Mutating a nanobody against a Hyalangium dehydrogenase domain

The target is a 3-hydroxyacyl-CoA dehydrogenase NAD-binding domain-containing protein from Hyalangium sp., possibly just one domain of it. The site combines a largely nonpolar helical surface, a beta strand and nearby loops.

Target sequence: MRVMVSPLVDMIRKREAKVGVVGLGYVGLPLGMAFAEAGFPVTGLDIDKRKIDKIAKGESYIKHIPSEPLAKLSTEGKLKATTDFAKAAEMDCIVICVPTPLTASREPDM

Starting nanobody: QVQLVESGGGLVQPGGSLRLSCAASGSDYIRIIRGWYRQAPGKQRELVAHISLSGSTMYADSVKGRFTISRDNAKNTVYLQMNSLKPEDTAVYYCNEIQIRPVRGSPRLFGGSISWGQGTQVTVSS

Predicted complex (target, then binder):
């Protein structure tokens, strides 16, 4: 089996692909919003229920991300979030985002 | 590996214009968000503008109406057109990118990450 090198075009064309984003920190939240803005249904998966609750209310918890675009995506049902990681099995693709800030919790494999 | 190289900085008089470029290299990843940040001496790095996968743009209030972000996907390049420059725009400007990469052996799995360029100096002074 080969590694796919051009999945973005297929995902954009369909806009029906269910995208799961694991980790809703400084990388994951804006990434999930970008997919949702492009028309993909996005489910964020995070252990921190406070992030889930804020997304449901359309309230940003990241300084440089305004609440208004987040609230729009949540209201349109394009961006949802949950602590229930079993939902990962329902996703067509899954994007793993490591927690930040400085740690980049995975050391680069050199 | 992703490499981001900024260019187009320099010294300009107040009211002048500059166009910054950020060329991205590397294969095996998909660019989702590309943007510009800046850091003035003694200040925290702040968002200037970004452009998302859908083409949606966002600007800091301090640059709205003066700066325009754009992209050329064929060249993997993002631009920042800076007009009506003011001394307070003086800073090192950094491009950044949030991207995803396929995980080898796992056809539905991707890794998300963020990359930064080395910065280009913009100085607005008489």
């Amino acid at each position: 089996m080969r590694v796919m090198v051009s999945p973005l075009v297929d995902m954009i064309r369909k806009r029906e692909a269910k995208v799961g984003v694991v980790g809703l920190g400084y990388v994951g939240l804006p990434l999930g919003m970008a997919f949702a803005e492009a028309g993909f249904p996005v489910t964020g998966l995070d252990i921190d229920k406070r992030k889930i609750d804020k997304i449901a209310k359309g309230e940003s918890y990241i300084k440089h991300i305004p609440s208004e675009p987040l609230a729009k995506l949540s209201t349109e049902g394009k961006l949802k979030a949950t602590t229930d990681f079993a939902k990962a099995a329902e996703m067509d693709c899954i994007v793993i985002c490591v927690p930040t800030p400085l740690t980049a919790s995975r050391e680069p494999d050199m | 590996q992703v490499q981001l190289v900024e260019s187009g900085g320099g010294l300009v008089q107040p009211g002048g214009s500059l166009r910054l470029s950020c060329a991205a290299s590397g294969s095996d990843y998909i660019r989702i968000i590309r943007g510009w940040y800046r850091q003035a001496p003694g200040k925290q790095r702040e968002l200037v503008a970004h452009i998302s996968l859908s083409g949606s743009t966002m600007y800091a209030d301090s640059v709205k109406g003066r700066f325009t972000i754009s992209r050329d996907n064929a060249k993997n390049t993002v631009y920042l057109q800076m007009n009506s420059l003011k001394p307070e725009d003086t800073a090192v400007y950094y491009c950044n990118e949030i991207q995803i990469r396929p995980v080898r052996g796992s056809p539905r799995l991707f890794g998300g990450s963020i990359s930064w360029g080395q910065g280009t100096q913009v100085t607005v002074s008489s």

All structures and effects of mutations here are inferred from computer predictions, not measured. Numbering runs sequentially along each chain, with no antibody scheme. Each round mutates the running best, initially the starting nanobody.

Problem: With Leu53Gln in CDR2, is the binder predicted to hold the target better or worse than the running best does?

Solution: Far worse. Leu53 rests against the target's Phe35, whereas the glutamine variant finds no reliable placement. A polar amide is probably a poor substitute for hydrocarbon beside this aromatic ring.

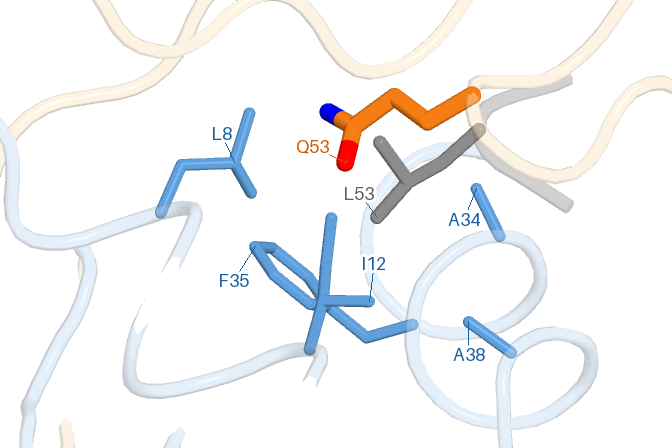
Leu53Gln overlaid on the earlier pose near target Ala34, Phe35 and Ala38, with the old side chain gray, the new one orange and target residues blue. In every panel, a dashed line is a polar contact in that particular model; the text follows the consensus of the predictions, so the two can differ.

Problem: Does a variant with Ile32Lys and Ile33Phe, both in CDR1, retain less predicted affinity than the running best?

Solution: Yes, far less. The binder's Ile32 lies against target Phe35, and Ile33 against Pro30 and Ala34. With both replaced, no trustworthy complex emerges. Lysine could bring charge into a greasy patch and phenylalanine could crowd the helix, but their effects cannot be separated.

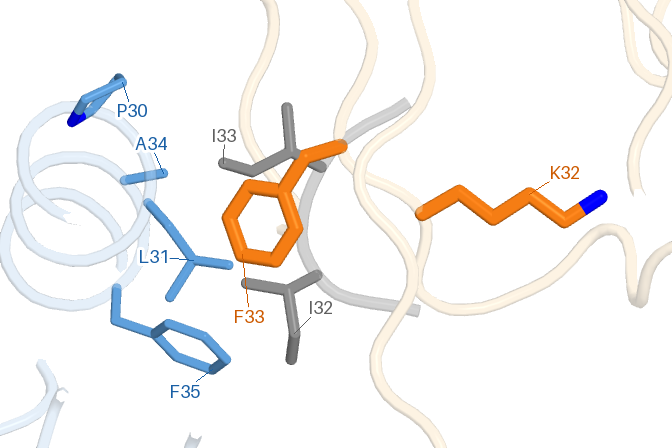
Ile32Lys and Ile33Phe with target Pro30, Leu31, Ala34 and Phe35.

Problem: Would you expect Met58Ile, in CDR2, to loosen the binder's hold?

Solution: No, the modelled hold tightens, and Ile58 joins the running best. Both side chains meet Pro66 in a target loop, so the contacts alone do not explain the gain. The stiffer, branched isoleucine may give up less freedom when it settles against the proline ring.

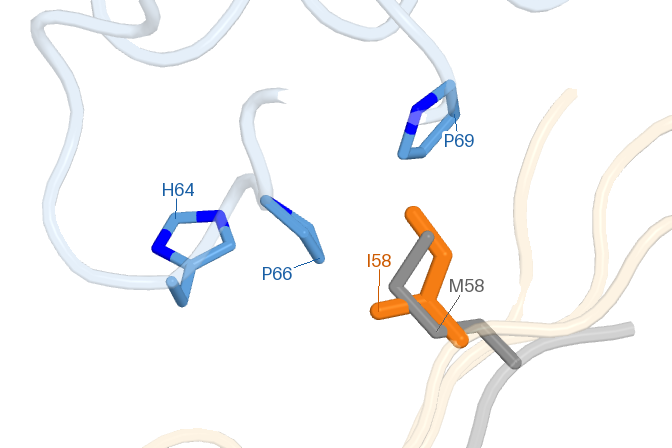
Met58Ile with target His64, Pro66 and Pro69.

Problem: If Leu109Met and Phe110Ile were made in CDR3, would predicted binding suffer?

Solution: Yes, it would. Leu109 contacts target Ile94 and Ile96, while methionine keeps only Ile96. Ile110 preserves phenylalanine's packing against Cys93 and Val95 and its backbone hydrogen bonds to Ile94 and Ile96, and also reaches Leu8. The binder's Ile32 picks up target Leu31 too. These additions evidently do not compensate, though either mutation could be responsible for the loss.

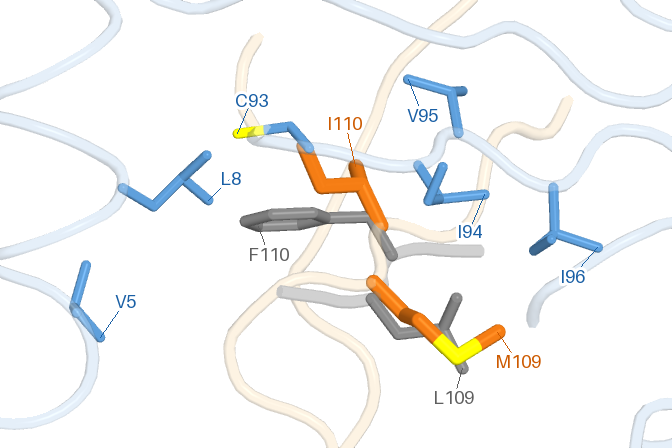
Leu109Met and Phe110Ile with target Leu8 and the strand from Cys93 to Ile96.

Problem: Does Ile100Pro, in CDR3, leave modelled binding better or worse than in the running best?

Solution: Worse. Ile100 leans on target Leu31, while proline meets Val95 and the binder shifts. Its Ile32 gains Leu31, but its Tyr37 loses target His64 and its Ile98 loses Val27 and Pro30. Proline restricts the backbone and lacks an amide hydrogen, so it may reshape the loop and disturb neighbouring contacts.

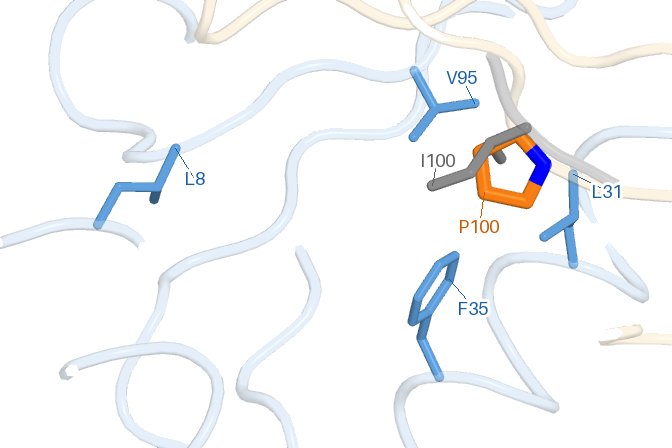
Ile100Pro with target Leu8, Leu31, Phe35 and Val95.

Problem: With Ile100Glu and Leu109Gly in CDR3, is the binder predicted to retain less affinity than the running best?

Solution: Yes, much less. The binder docks differently. Position 100 trades its packing on target Leu31 for a glancing contact with Ile96. Position 109 loses its side-chain contacts with Ile94 and Ile96, and instead bonds to Ile96 backbone to backbone. A charge near nonpolar residues and a more flexible loop are both plausible causes.

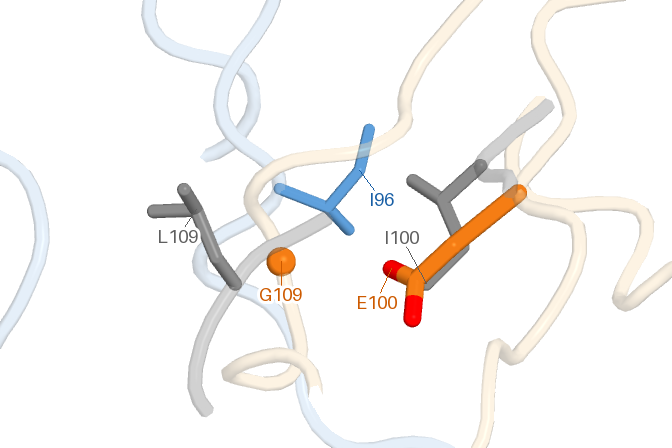
Ile100Glu and Leu109Gly near target Ile96, with the two designs superimposed.

Problem: Would you expect Ile98Thr, in CDR3, to loosen the binder's hold?

Solution: Yes, the predicted hold loosens. Ile98 covers target Val27, Pro30 and Leu31, whereas threonine meets Leu31, Phe35 and Val95 in a different binding arrangement. Threonine is also branched, but it is smaller and carries a hydroxyl, so it probably anchors the binder less well on this nonpolar helix.

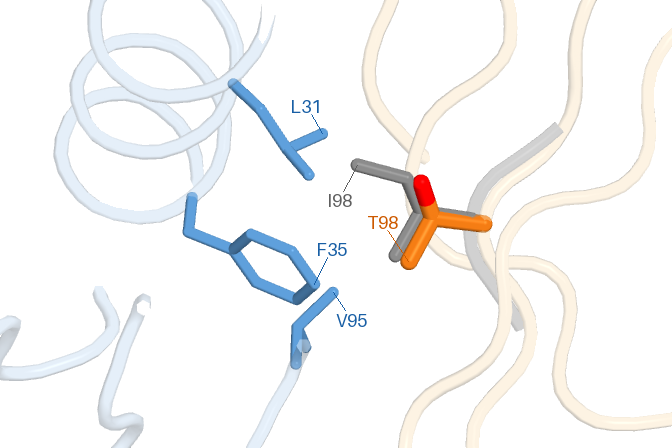
Ile98Thr near target Leu31, Phe35 and Val95, with the two designs superimposed.

Problem: If Pro102Trp were made in CDR3, would binding suffer in the model?

Solution: Yes, severely. Pro102 has no consistent contact with the target, yet the tryptophan variant cannot be placed reliably. Lost contacts therefore do not explain the result. Proline may hold the loop in shape, or the large indole may get in the way.

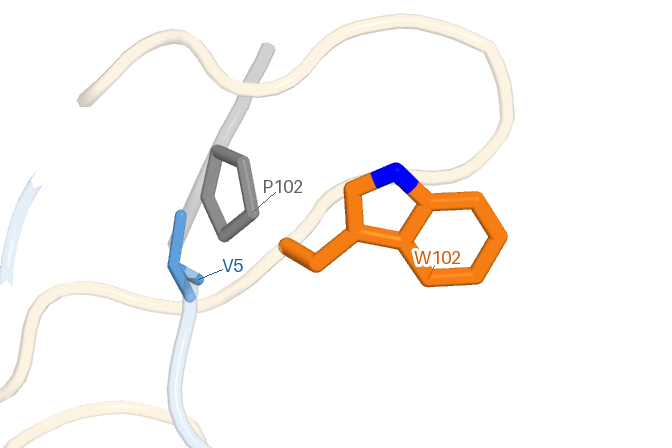
Pro102Trp overlaid on the earlier pose near target Val5.

Problem: Is Pro102Phe, at the same CDR3 position, predicted to bind better or worse than the running best?

Solution: Far worse. Again a proline with no regular target partner is replaced, and no convincing complex forms. Both substitutions remove proline's backbone constraint and add aromatic bulk, so they cannot tell us which matters more.

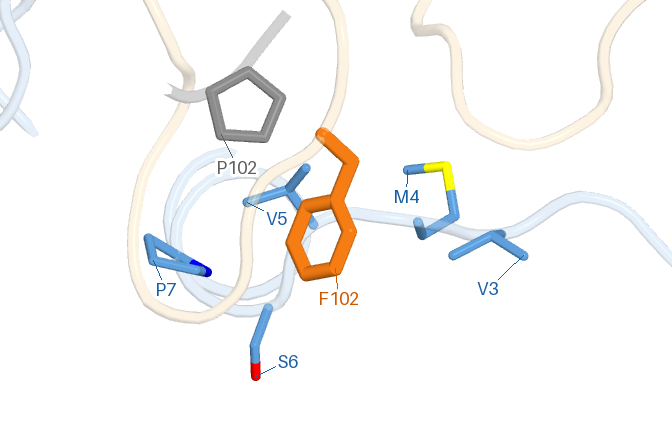
Pro102Phe overlaid on the earlier pose near target Val3 through Pro7.

Problem: Does combining Ile58Met in CDR2 with Arg108Trp in CDR3 leave less computed affinity than the running best has?

Solution: Yes, less remains. Arg108 hydrogen-bonds to the backbone of target Met91, lies against Asp92 and pairs backbones with Ile94. Trp108 only grazes Ile94, Val95 and Ile96. The binder sits differently, with position 58 moving from target Pro66 to Thr83. Losing arginine's bonds may hurt, but the variant also undoes the earlier gain at 58, so tryptophan's share is uncertain.

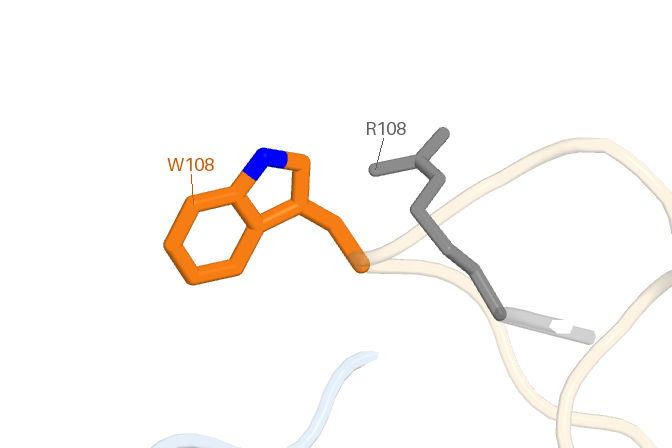
Arg108Trp with the two designs superimposed and no target residue near enough to be drawn.

Problem: Would you expect Ile32Tyr, in CDR1, to loosen the binder's hold?

Solution: Yes, the modelled hold loosens greatly. Tyrosine keeps isoleucine's contact with target Phe35 and adds Leu31, but the binder moves. Its Ser52 loses a hydrogen bond to target Glu37, and its Ile98 leaves Val27. The larger ring seems to make its own contacts at the expense of others.

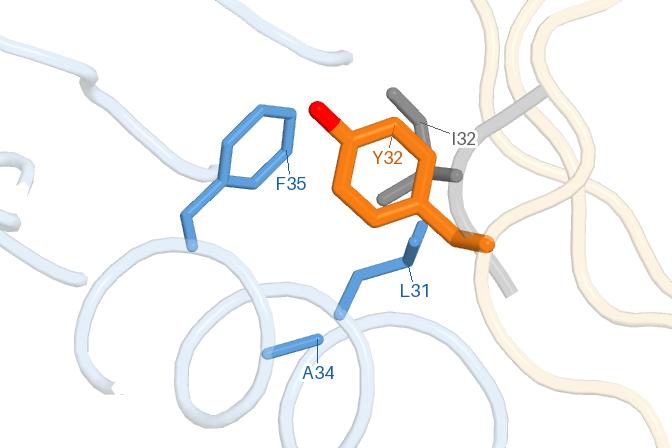
Ile32Tyr with target Leu31, Ala34 and Phe35.

Problem: If Gly112Ser were made in CDR3, would predicted binding suffer?

Solution: No, it would improve, and Ser112 is carried forward. Serine keeps glycine's backbone hydrogen bond with target Ile96 and adds a side-chain bond to that residue's backbone. The gain comes even though the binder's Tyr37, Ile98 and Ile114 lose contact with target His64, Pro30 and Val27, respectively. The new bond could help, as could filling a small gap or steadying a flexible backbone.

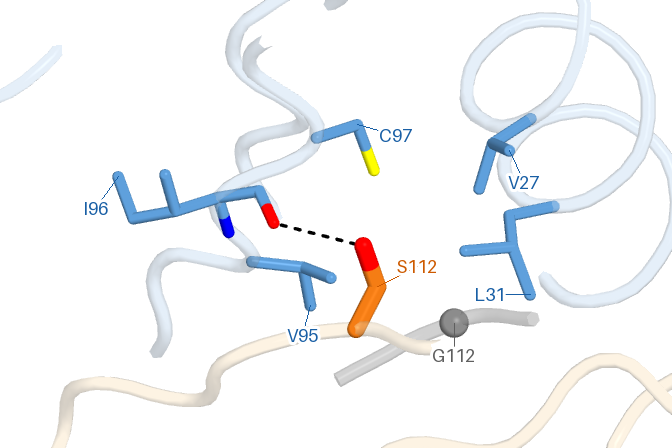
Gly112Ser with target Val27, Leu31, Val95, Ile96 and Cys97.

Problem: Does Gly111Val, in CDR3, leave the binder with a better or worse computed grip on the target than the running best has?

Solution: Far worse. Gly111 only brushes target Ile96, and with valine there is no dependable binding arrangement. This position lies between two binder residues that bond to the target strand. A branched side chain may not fit here, or the backbone may need a shape that glycine adopts more easily.

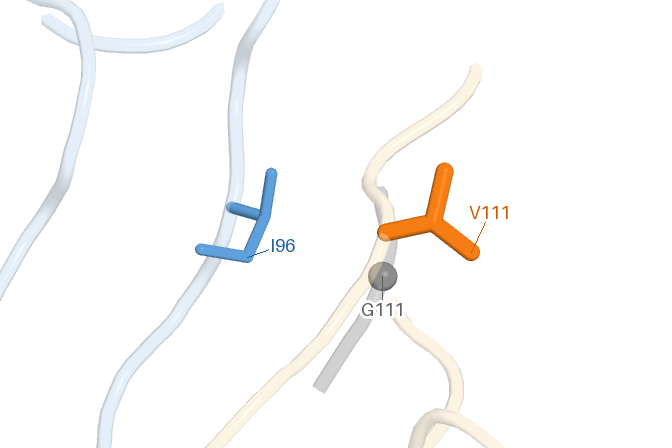
Gly111Val overlaid on the earlier pose near target Ile96.

Problem: Does a variant with Leu109Ile and Ile114Glu, both in CDR3, retain less predicted affinity than the running best?

Solution: No, it holds more, and both mutations enter the running best. Position 109 goes from packing against target Ile94 and Ile96 to just skimming them. Ile114 has no lasting contact by now, and glutamate lightly touches target Val27 and Arg106. Such faint contacts explain little. Isoleucine's preference for strands or glutamate's attraction to Arg106 might help, but neither mutation is tested alone.

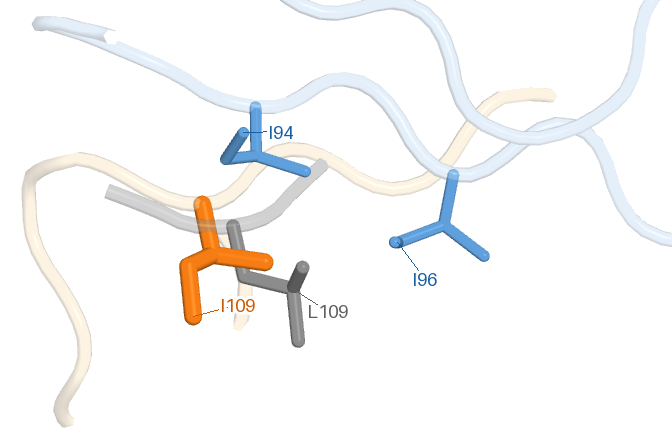
Leu109Ile with target Ile94 and Ile96.

Problem: Would you expect Ile32Tyr, in CDR1, to loosen the hold of this updated running best?

Solution: Yes, the predicted hold is much weaker. Isoleucine meets target Phe35 alone, while tyrosine spreads across Leu31, Ala34 and Phe35, and the binder's Ile33 gains Leu31. Meanwhile its Ser52 loses Ala34 and its Leu53 loses Phe35. In both backgrounds, tyrosine appears to displace CDR2 contacts on the same helix.

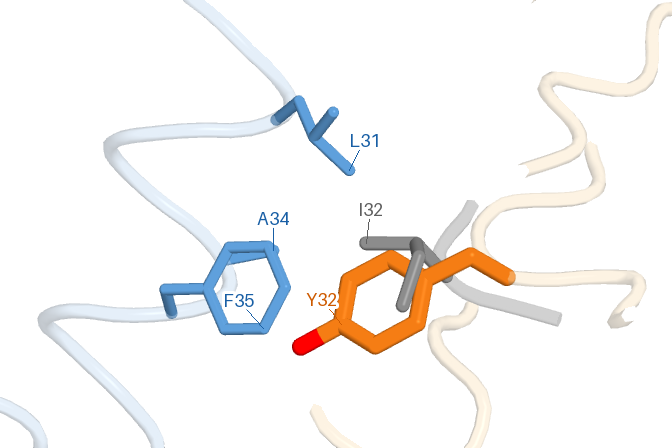
Ile32Tyr beside target Leu31, Ala34 and Phe35.

Problem: If Ser112Ala were made in CDR3, would modelled binding suffer?

Solution: No, it would hold about steady, and the running best keeps serine. Alanine preserves the backbone bond with target Ile96, gives up the side-chain bond and packs against Cys97. The hydroxyl thus looks dispensable. Either the new packing replaces it, or serine's advantage over glycine comes mainly from having a small side chain at all.

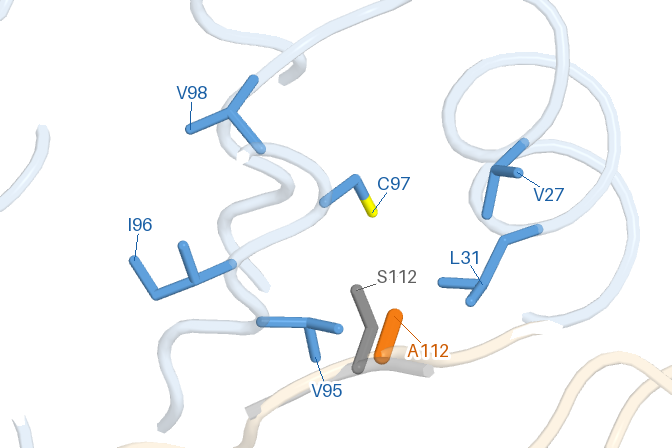
Ser112Ala with target Val27, Leu31 and Val95 through Val98.

Problem: Is Phe110Val, in CDR3, predicted to leave binding better or worse than in the running best?

Solution: Far worse. Valine still touches target Cys93 and Val95 and keeps the backbone bonds to Ile94 and Ile96, although the binder's Leu53 loses target Phe35. Having the same neighbours need not mean fitting them equally well, and valine probably leaves empty much of the space the ring fills. The earlier variant containing Ile110 is consistent with this.

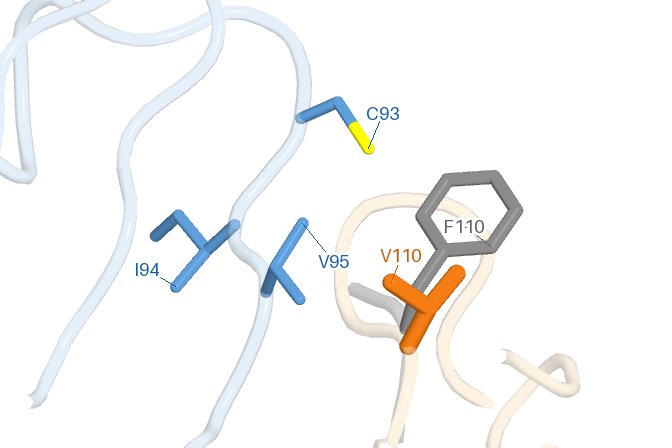
Phe110Val with target Cys93, Ile94 and Val95.

The best design overall carries Met58Ile, Leu109Ile, Gly112Ser and Ile114Glu. It is predicted to bind far better than the starting nanobody, with a confidently modelled interface.

Final nanobody: QVQLVESGGGLVQPGGSLRLSCAASGSDYIRIIRGWYRQAPGKQRELVAHISLSGSTIYADSVKGRFTISRDNAKNTVYLQMNSLKPEDTAVYYCNEIQIRPVRGSPRIFGSSESWGQGTQVTVSS

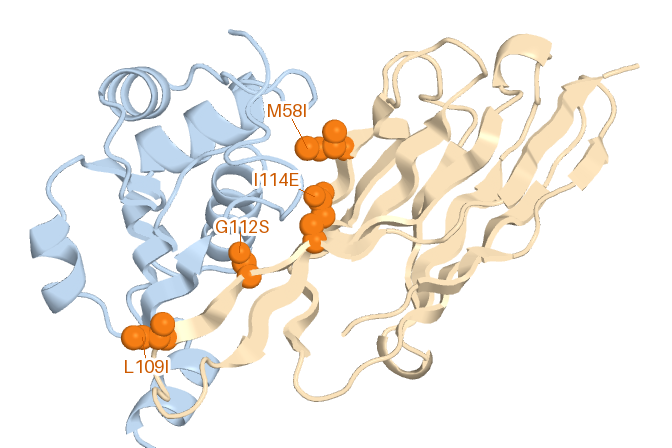
The whole final complex, with the target pale blue, the binder pale orange and side chains that differ from the start as orange spheres.

The predictions favor a binder that pairs backbones with the target strand at Ile94 and Ile96, through binder positions 108, 110 and 112. Along that stretch they favor arginine at 108 to reach the backbone of target Met91, phenylalanine at 110 against Cys93 and Val95, glycine at 111, and a small serine or alanine at 112. Ile109 and Glu114 are supported only as a pair.

On the target helix, they favor aliphatic side chains: the binder's Ile32, Leu53 and Ile100 around Phe35, its Ile33 on Pro30 and Ala34, and its Ile98 on Val27. The binder's Ser52 adds a hydrogen bond to target Glu37, while its Leu47 and Ile58 cover the target loop at His64 and Pro66.

The predictions discourage polar replacements at binder positions 53 and 98, tyrosine at 32, proline at 100, aromatic rings in place of Pro102, and valine at 110 or 111. Extra contacts at one position are no guarantee of a gain when the rest of the interface is displaced.